User: How does a small protein grip a helical surface where lysines and arginine mix with aromatic rings, so that covering the greasy parts risks burying a charge? The target is a bifunctional inhibitor/plant lipid transfer protein/seed storage helical domain-containing protein from Panicum virgatum, and the binder is a 91-residue minibinder.

Target: MATIKLILQLLVYTSVFTISTVHQVCGDKAKGYVVKRCFNFIKNGGAYRSPDHYCLMACTTSNMISICCGMTAKDQKKISMAKFVCLAQECGQPVPPGTKCASYTVPTPFSCTISITKGAQP

Starting binder: PDELLEEFLRAAERLNPGDPEEVERFVDEWYERLRRELEESPDPYDDDGGYDEEEVRFFFRALLAEAARRGKVSEETLRRVAEVLERRMRQ

Here is the predicted structure of the unmutated complex.
């Protein structure tokens, strides 16, 4: 009975943590998938809001730090990096303050309820 | 929306993991269904005409993870489907 939860955690951990904990890799093949599923929650403009179920499914099963690191300047014209970091936190992959995500550095301090919703959007 | 997930759950609940041909057919059918869903989704960049087969695999795995979380699909079914999905991606 408890093995289903363990298998889910192992599948997520082996896909995400093996890559992330062994060495820092920029870019991830799941980027297109995550951006498509989550665009309405991470696009520039407006306040951050909690993602829907399909966006959460995408981001919890993907390496959000590697995707963040692989965001280009072209991506950032359409995607708020602050919202992306906030989404990563909601997906159980918090990005520590001071971490560089491509050209974006996570502020110190950082809070999704304070930093994002107070019009820090580009 | 949730309609796709609910269809997936119903189909997976009925799947016999001990019948390899049934598992293969399930994966082939759902892989193509998910590919179409991703191809028909608006592309937020509009300049990326292509689409990595890995995106379909990630979508499929996300559905499997949710099926497992809900507890309606057996562990063996989930494992068999995942194994076939991985094999398909290497071809």
């Amino acid at each position: 009975m408890a093995t289903i939860k363990l298998i889910l955690q192992l599948l997520v951990y082996t896909s995400v943590f093996t890559i992330s904990t062994v060495h820092q890799v920029c870019g991830d093949k799941a980027k297109g998938y995550v951006v498509k599923r989550c665009f309405n929650f991470i696009k520039n403009g407006g306040a951050y809001r909690s993602p829907d179920h399909y966006c959460l499914m995408a981001c919890t099963t993907s390496n959000m730090i590697s995707i963040c690191c692989g965001m280009t300047a072209k991506d950032q014209k359409k995607i708020s990096m602050a919202k992306f970091v906030c989404l990563a936190q909601e997906c159980g992959q918090p990005v520590p303050p001071g971490t560089k995500c491509a050209s974006y550095t996570v502020p110190t301090p950082f809070s999704c309820t304070i930093s994002i919703t107070k019009g820090a959007q580009p | 929306p949730d309609e796709l997930l609910e269809e997936f759950l119903r189909a997976a609940e009925r799947l016999n993991p001990g019948d390899p041909e049934e598992v293969e057919r399930f994966v082939d059918e759902w892989y193509e269904r998910l590919r179409r869903e991703l191809e028909e989704s608006p592309d937020p960049y509009d300049d990326d005409g292509g689409y990595d087969e890995e995106e379909v695999r990630f979508f499929f795995r996300a559905l499997l993870a949710e099926a497992a979380r809900r507890g309606k699909v057996s562990e063996e079914t989930l494992r068999r489907v995942a194994e076939v999905l991985e094999r398909r991606m290497r071809q």

Expert: Burying nonpolar surface generally helps, but a charge stripped of water needs a polar partner, so shape and chemistry must fit together. All structures and outcomes here come from computation, and none is measured. Each round changes the binder and is compared with the best design so far, called the template. The first template is the starting binder, which has no reliably predicted position on the target.

User: Is L4→I/R69→K, in helices 1 and 3, better, worse or the same as the template for binding?

Expert: About the same, by prediction. One change moves a hydrocarbon branch and the other keeps a positive charge. Neither design docks convincingly, and the template stays.

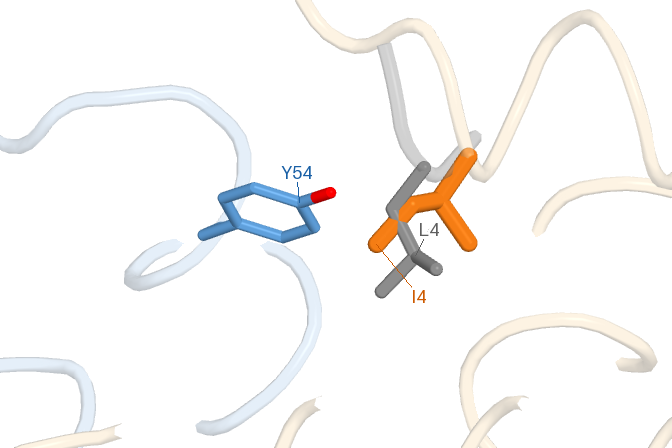
L4→I near target Y54, with the old side chain gray, the new one orange and target residues blue. Here and below, any dashes link polar atoms that lie close in one sampled model; the description keeps to bonds found in a majority of the models.

User: Does E55→D, in helix 3, reduce affinity?

Expert: Yes, predicted affinity decreases. Aspartate holds the same charge on a shorter arm, but with no dependable pose, the loss cannot be traced to a contact. The change is dropped.

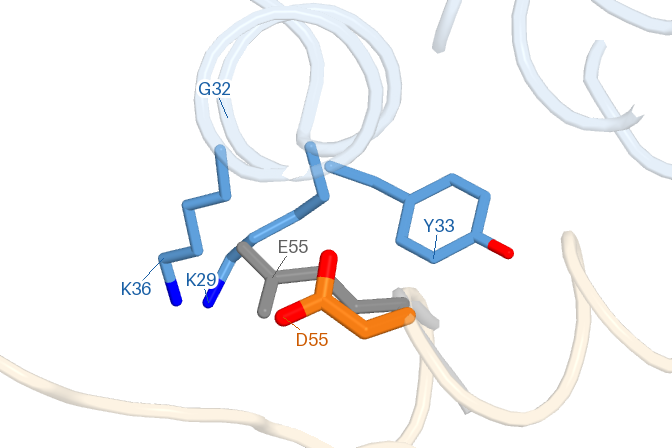
E55→D with target K29, G32, Y33 and K36.

User: How would A62→M/E66→T, also in helix 3, alter engagement with the target?

Expert: It weakens modelled engagement. The pair adds bulk at 62 and replaces an acid with a less helix-friendly residue at 66. Placement remains uncertain, and neither is kept.

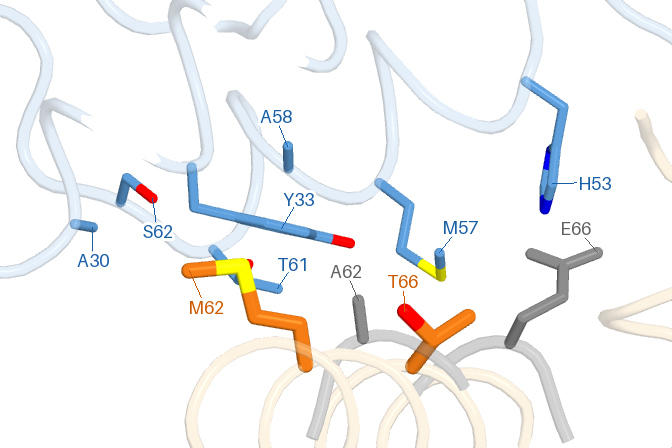
A62→M/E66→T with target residues including Y33, H53, M57 and T61.

User: What would you anticipate from L5→M/A62→L, in helices 1 and 3?

Expert: A predicted decline. Methionine is more flexible than leucine, and position 62 again grows larger. Without a trustworthy complex the cause is unclear, and the template stands.

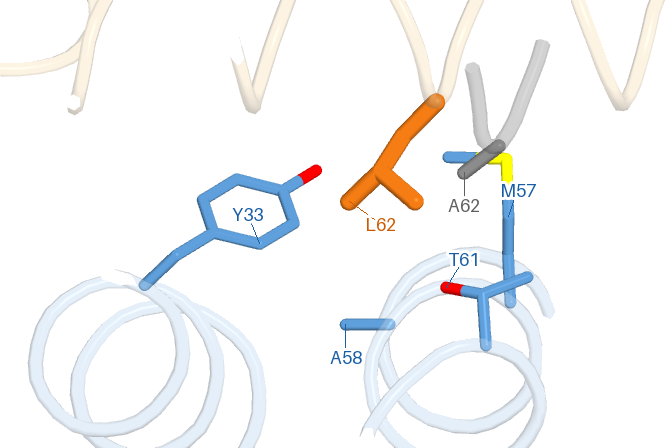
A62→L with target Y33, M57, A58 and T61.

User: Does Y45→H/D47→A/D52→N, in the loop before helix 3, bring stronger binding?

Expert: No, computed binding weakens. The loop gives up two negative charges and trades tyrosine for a smaller ring. The binder still has no settled position and no change can be singled out, so all are discarded.

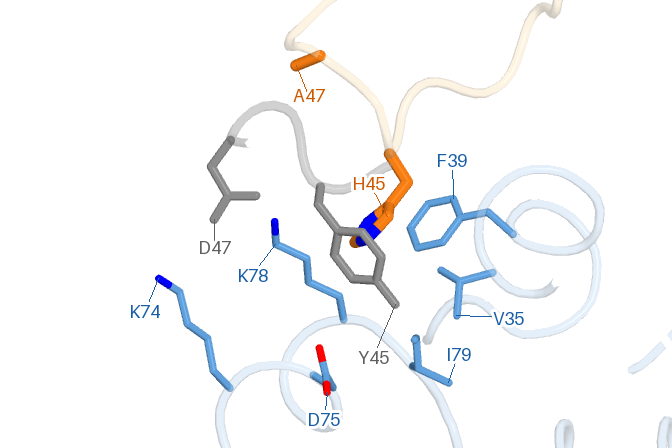
Y45→H and D47→A with target residues including V35, F39, D75 and K78.

User: Does A62→L alone favour binding or disfavour it?

Expert: It disfavours it in the prediction, so alanine stays. Every variant enlarging 62 has fared worse, and this one isolates the change. I infer that space is limited there, although the pose is too uncertain to show a clash.

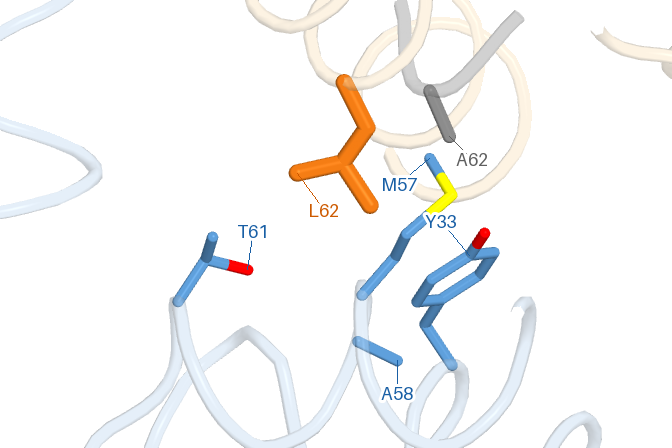
A62→L with target Y33, M57, A58 and T61.

User: Is F59→Y, in helix 3, better, worse or the same?

Expert: Predicted to be worse. The added hydroxyl could be costly if buried without a partner, but no reliable contacts are available to check that. Phenylalanine remains.

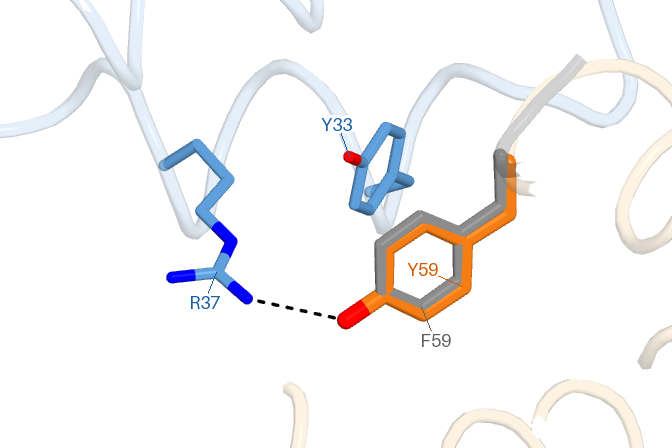
F59→Y with target Y33 and R37.

User: Does Y45→F, in the loop, lower affinity?

Expert: Yes, modelled affinity falls, and tyrosine is retained. Only the hydroxyl is removed, which suggests it does something useful, though neither design docks clearly enough to reveal what.

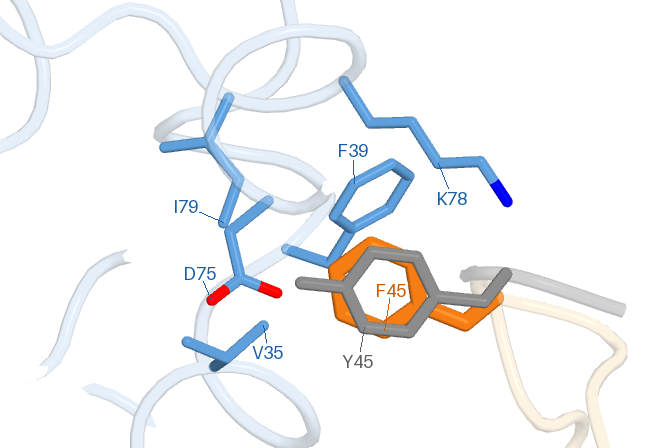
Y45→F with target V35, F39, D75, K78 and I79.

User: What would L4→Y/Y45→F/F58→Y do to engagement?

Expert: It is expected to weaken it. Hydroxyl-bearing rings in helices 1 and 3 accompany a loop change that already loses alone, so they cannot be judged separately. The pose stays unresolved and the template unchanged.

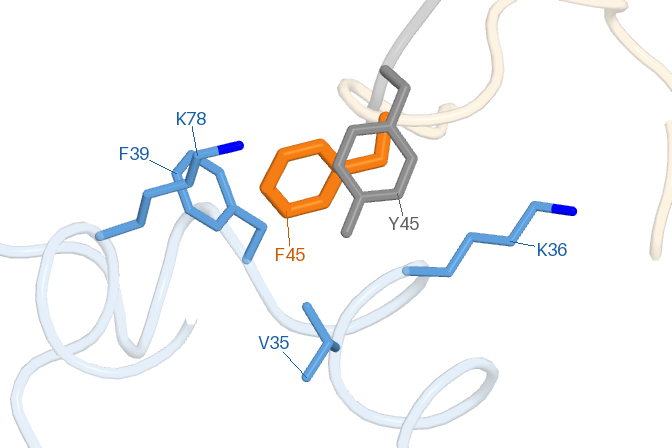
Y45→F with target V35, K36, F39 and K78.

User: If you tried D43→N in the loop, what outcome would you expect?

Expert: A predicted improvement, and the binder now takes a credible pose, with N43 resting against target K36. Asparagine keeps aspartate's size without its charge. Losing an acid beside a lysine is not an obvious gain, so the contact alone does not explain it; perhaps this acid-rich loop suffers less internal repulsion. This becomes the template.

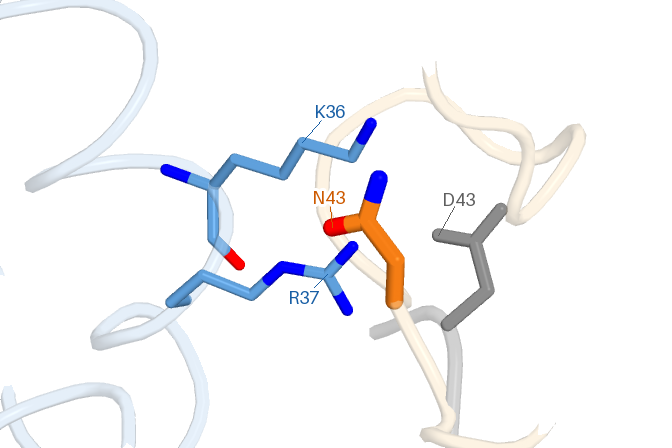
D43→N with target K36 and R37.

User: Does E54→Y, in helix 3, give stronger binding than that template?

Expert: Yes, stronger binding is predicted, and the change is kept. The glutamate only grazes target K29 and Y33, whereas the tyrosine lies against K29 and hydrogen-bonds to it. A ring can cover a lysine's hydrocarbon stem while the hydroxyl meets a polar group.

The binder also shifts. Its D2 gains a hydrogen bond to target H53, and its E55 and F58 meet target G32 and K29 respectively. Binder E37 and L38 lose contact with the target's own Y54, and binder D52 loses its hydrogen bond to target Y33. The benefit may lie in this rearrangement.

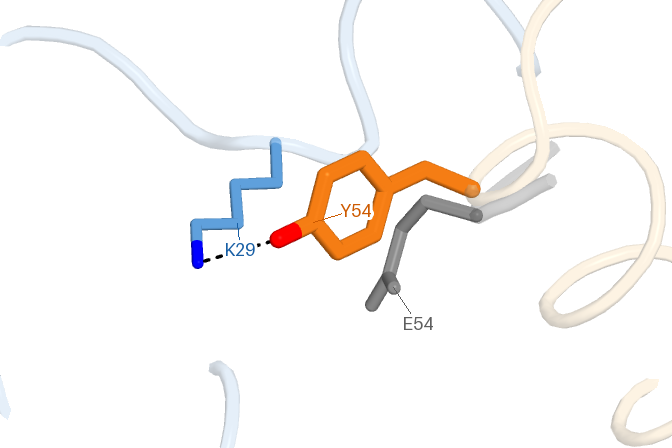
E54→Y with target K29.

User: Is the loop pair S41→F/G50→K favourable or unfavourable?

Expert: Strongly unfavourable in the prediction, and it is rejected. The binder no longer docks reliably. In the template, S41 has no lasting target contact, while the G50 backbone hydrogen-bonds to target K36. Lysine could restrict a bend that glycine allows and bring positive charge near K36, though the pair does not isolate that effect.

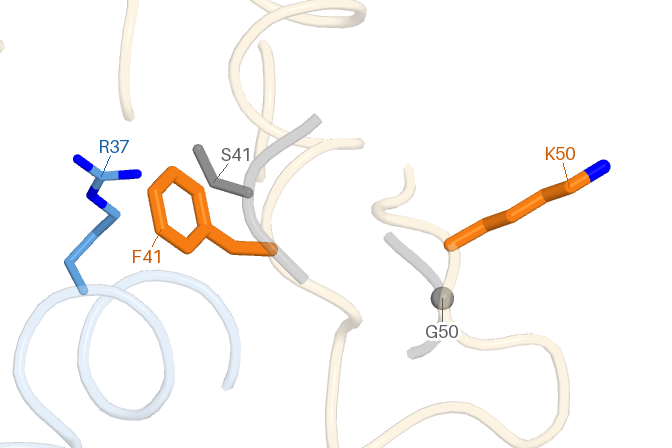
S41→F/G50→K with target R37.

User: Is Y51→W, in the same loop, better, worse or the same?

Expert: Better, as modelled, and it joins the template. Tyrosine only brushes target K36, but tryptophan lies against both K36 and R37. Its broader ring plausibly suits their long stems and positive ends. Binder R61 also gains a hydrogen bond to the backbone of target T61.

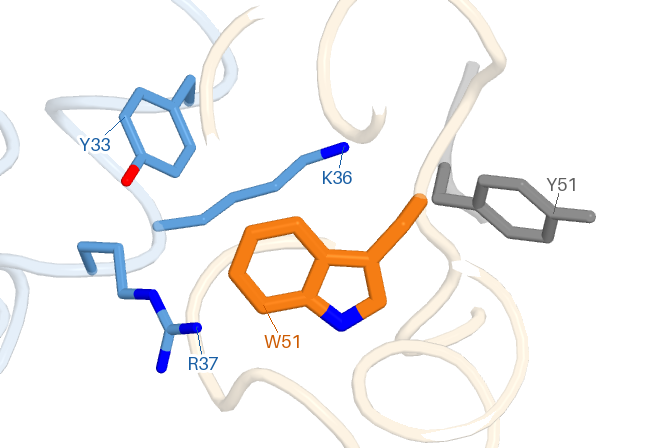
Y51→W with target Y33, K36 and R37.

User: Does the loop pair S41→F/P44→D reduce affinity?

Expert: No, predicted affinity increases, and both go forward. Like the proline, D44 sits against target F39, and it adds a hydrogen bond to target N40, although binder D47 loses its salt bridge to target K78. Position 41 makes no steady target contact either way. The new bond is a possible reason, but the credit cannot be divided. Since F41 is tolerated here, G50→K looks the likelier cause of the earlier collapse.

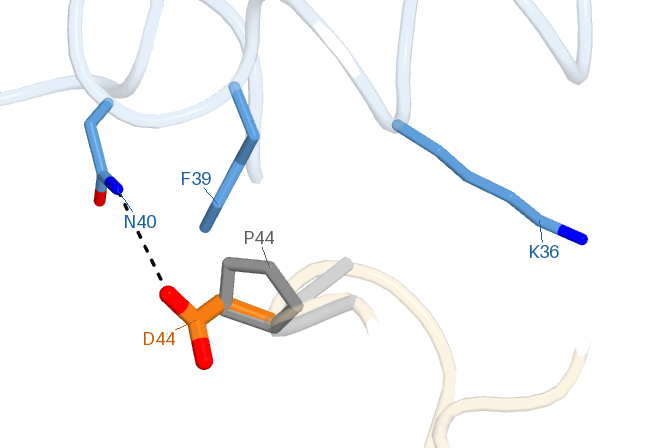
P44→D with target K36, F39 and N40.

User: How would E32→P/E55→D/R88→M, in helices 2, 3 and 4, affect engagement?

Expert: It strengthens computed engagement, giving a new template. Binder positions 32 and 88 have no consistent target contact before or after. The shorter D55 keeps the salt bridge to target K36 and the packing against Y33, but gives up packing with G32 and K36. The pose moves, bringing binder W51 onto target Y33 and binder E66 onto target M57. E55→D alone loses in the starting binder, so either the context matters or its companions supply the gain.

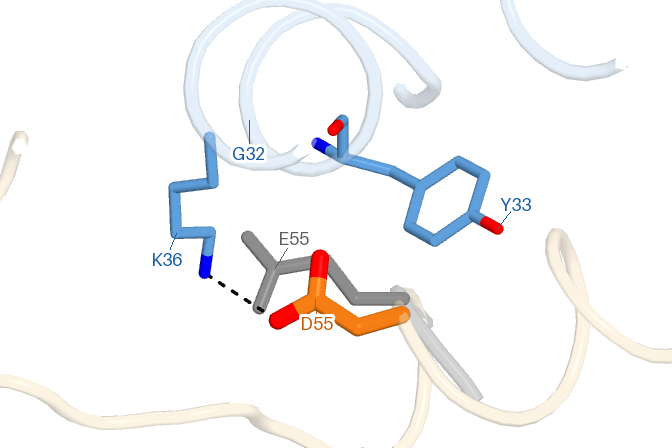
E55→D with target G32, Y33 and K36.

User: What do you anticipate from Y54→E, restoring the original residue?

Expert: Essentially no predicted change, so tyrosine stays. Its packing against target K29 dwindles to a glancing touch, and binder G50 loses its backbone hydrogen bond to target K36. The contacts do not explain why this costs so little. The ring that helped earlier seems dispensable in this setting.

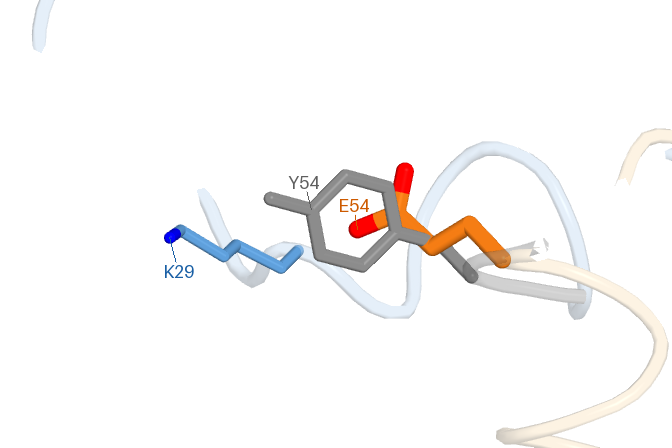
Y54→E with target K29.

User: Does Y45→W/R70→Y, in the loop and helix 3, strengthen binding?

Expert: No, predicted binding weakens greatly, no dependable pose survives, and the pair is dropped. Binder R70 only skims target H53, but Y45 nestles among target V35, K36, F39, K78 and I79. It hydrogen-bonds to target D75 and, through a backbone bond, to K78. Tryptophan is bulkier and lacks the hydroxyl. Together with the losses for histidine and phenylalanine, this suggests a site fitted to tyrosine, although R70→Y may contribute.

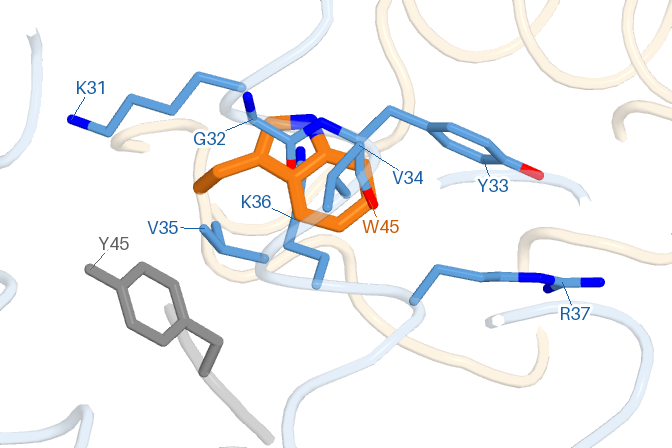
Y45→W with target residues including V35, K36 and R37.

User: Does L38→I/R70→K, in helices 2 and 3, favour binding or disfavour it?

Expert: Neither, the prediction suggests, and the template holds. Isoleucine rests on target Y33 just as leucine does. Lysine loses arginine's faint contact with target H53, while binder F41 gains one with target R37. These conservative changes appear to be tolerated.

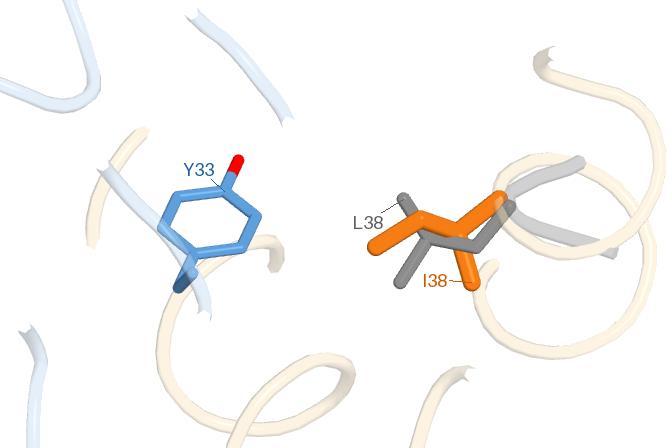
L38→I with target Y33.

User: Which design comes out best overall?

Expert: The one carrying E32→P/S41→F/D43→N/P44→D/Y51→W/E54→Y/E55→D/R88→M. It is predicted to bind far better than the start, with a confidently modelled interface.

Final binder: PDELLEEFLRAAERLNPGDPEEVERFVDEWYPRLRRELEEFPNDYDDDGGWDEYDVRFFFRALLAEAARRGKVSEETLRRVAEVLERMMRQ

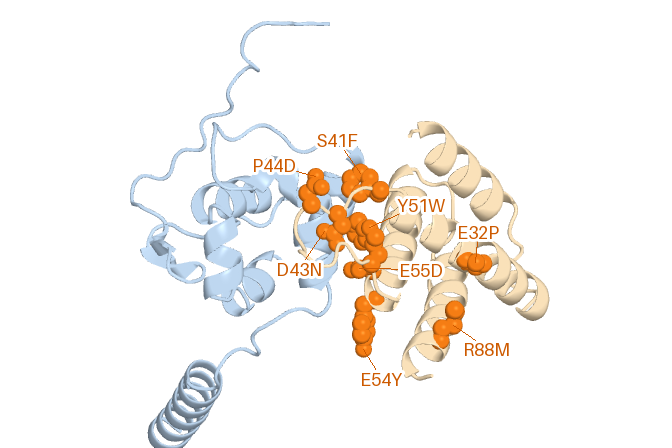
The final complex, with the target pale blue, the binder pale orange and side chains that differ from the start as orange spheres.

User: What does this target want from a binder?

Expert: The predictions favour aromatic rings laid along its helices, with acids placed to meet its lysines. Binder Y45 appears central, offering a ring for the patch around target V35, F39 and I79 and a hydroxyl for D75. Target K36 is surrounded by salt bridges from binder D46 and D55, a backbone hydrogen bond from G50, and packing from N43, Y45 and W51. Neutral asparagine is preferred to aspartate at 43, and tryptophan to tyrosine at 51. In the final model, binder D47 again pairs with target K78, while D44 lies against target F39 without its earlier bond to N40.

Target Y33 is covered by binder L38, W51, D55, F58 and F59, with isoleucine apparently acceptable at 38. Binder F58 and Y54 meet target K29, though glutamate serves about as well at 54. Further along, binder A62 and E66 rest on target M57, L5 on H53, and R61 bonds to the backbone of T61.

The predictions discourage replacing Y45 or putting lysine in place of G50, the latter inferred from a paired change. They also discourage enlarging A62 or adding a hydroxyl to F59, though that evidence comes from designs with no settled pose.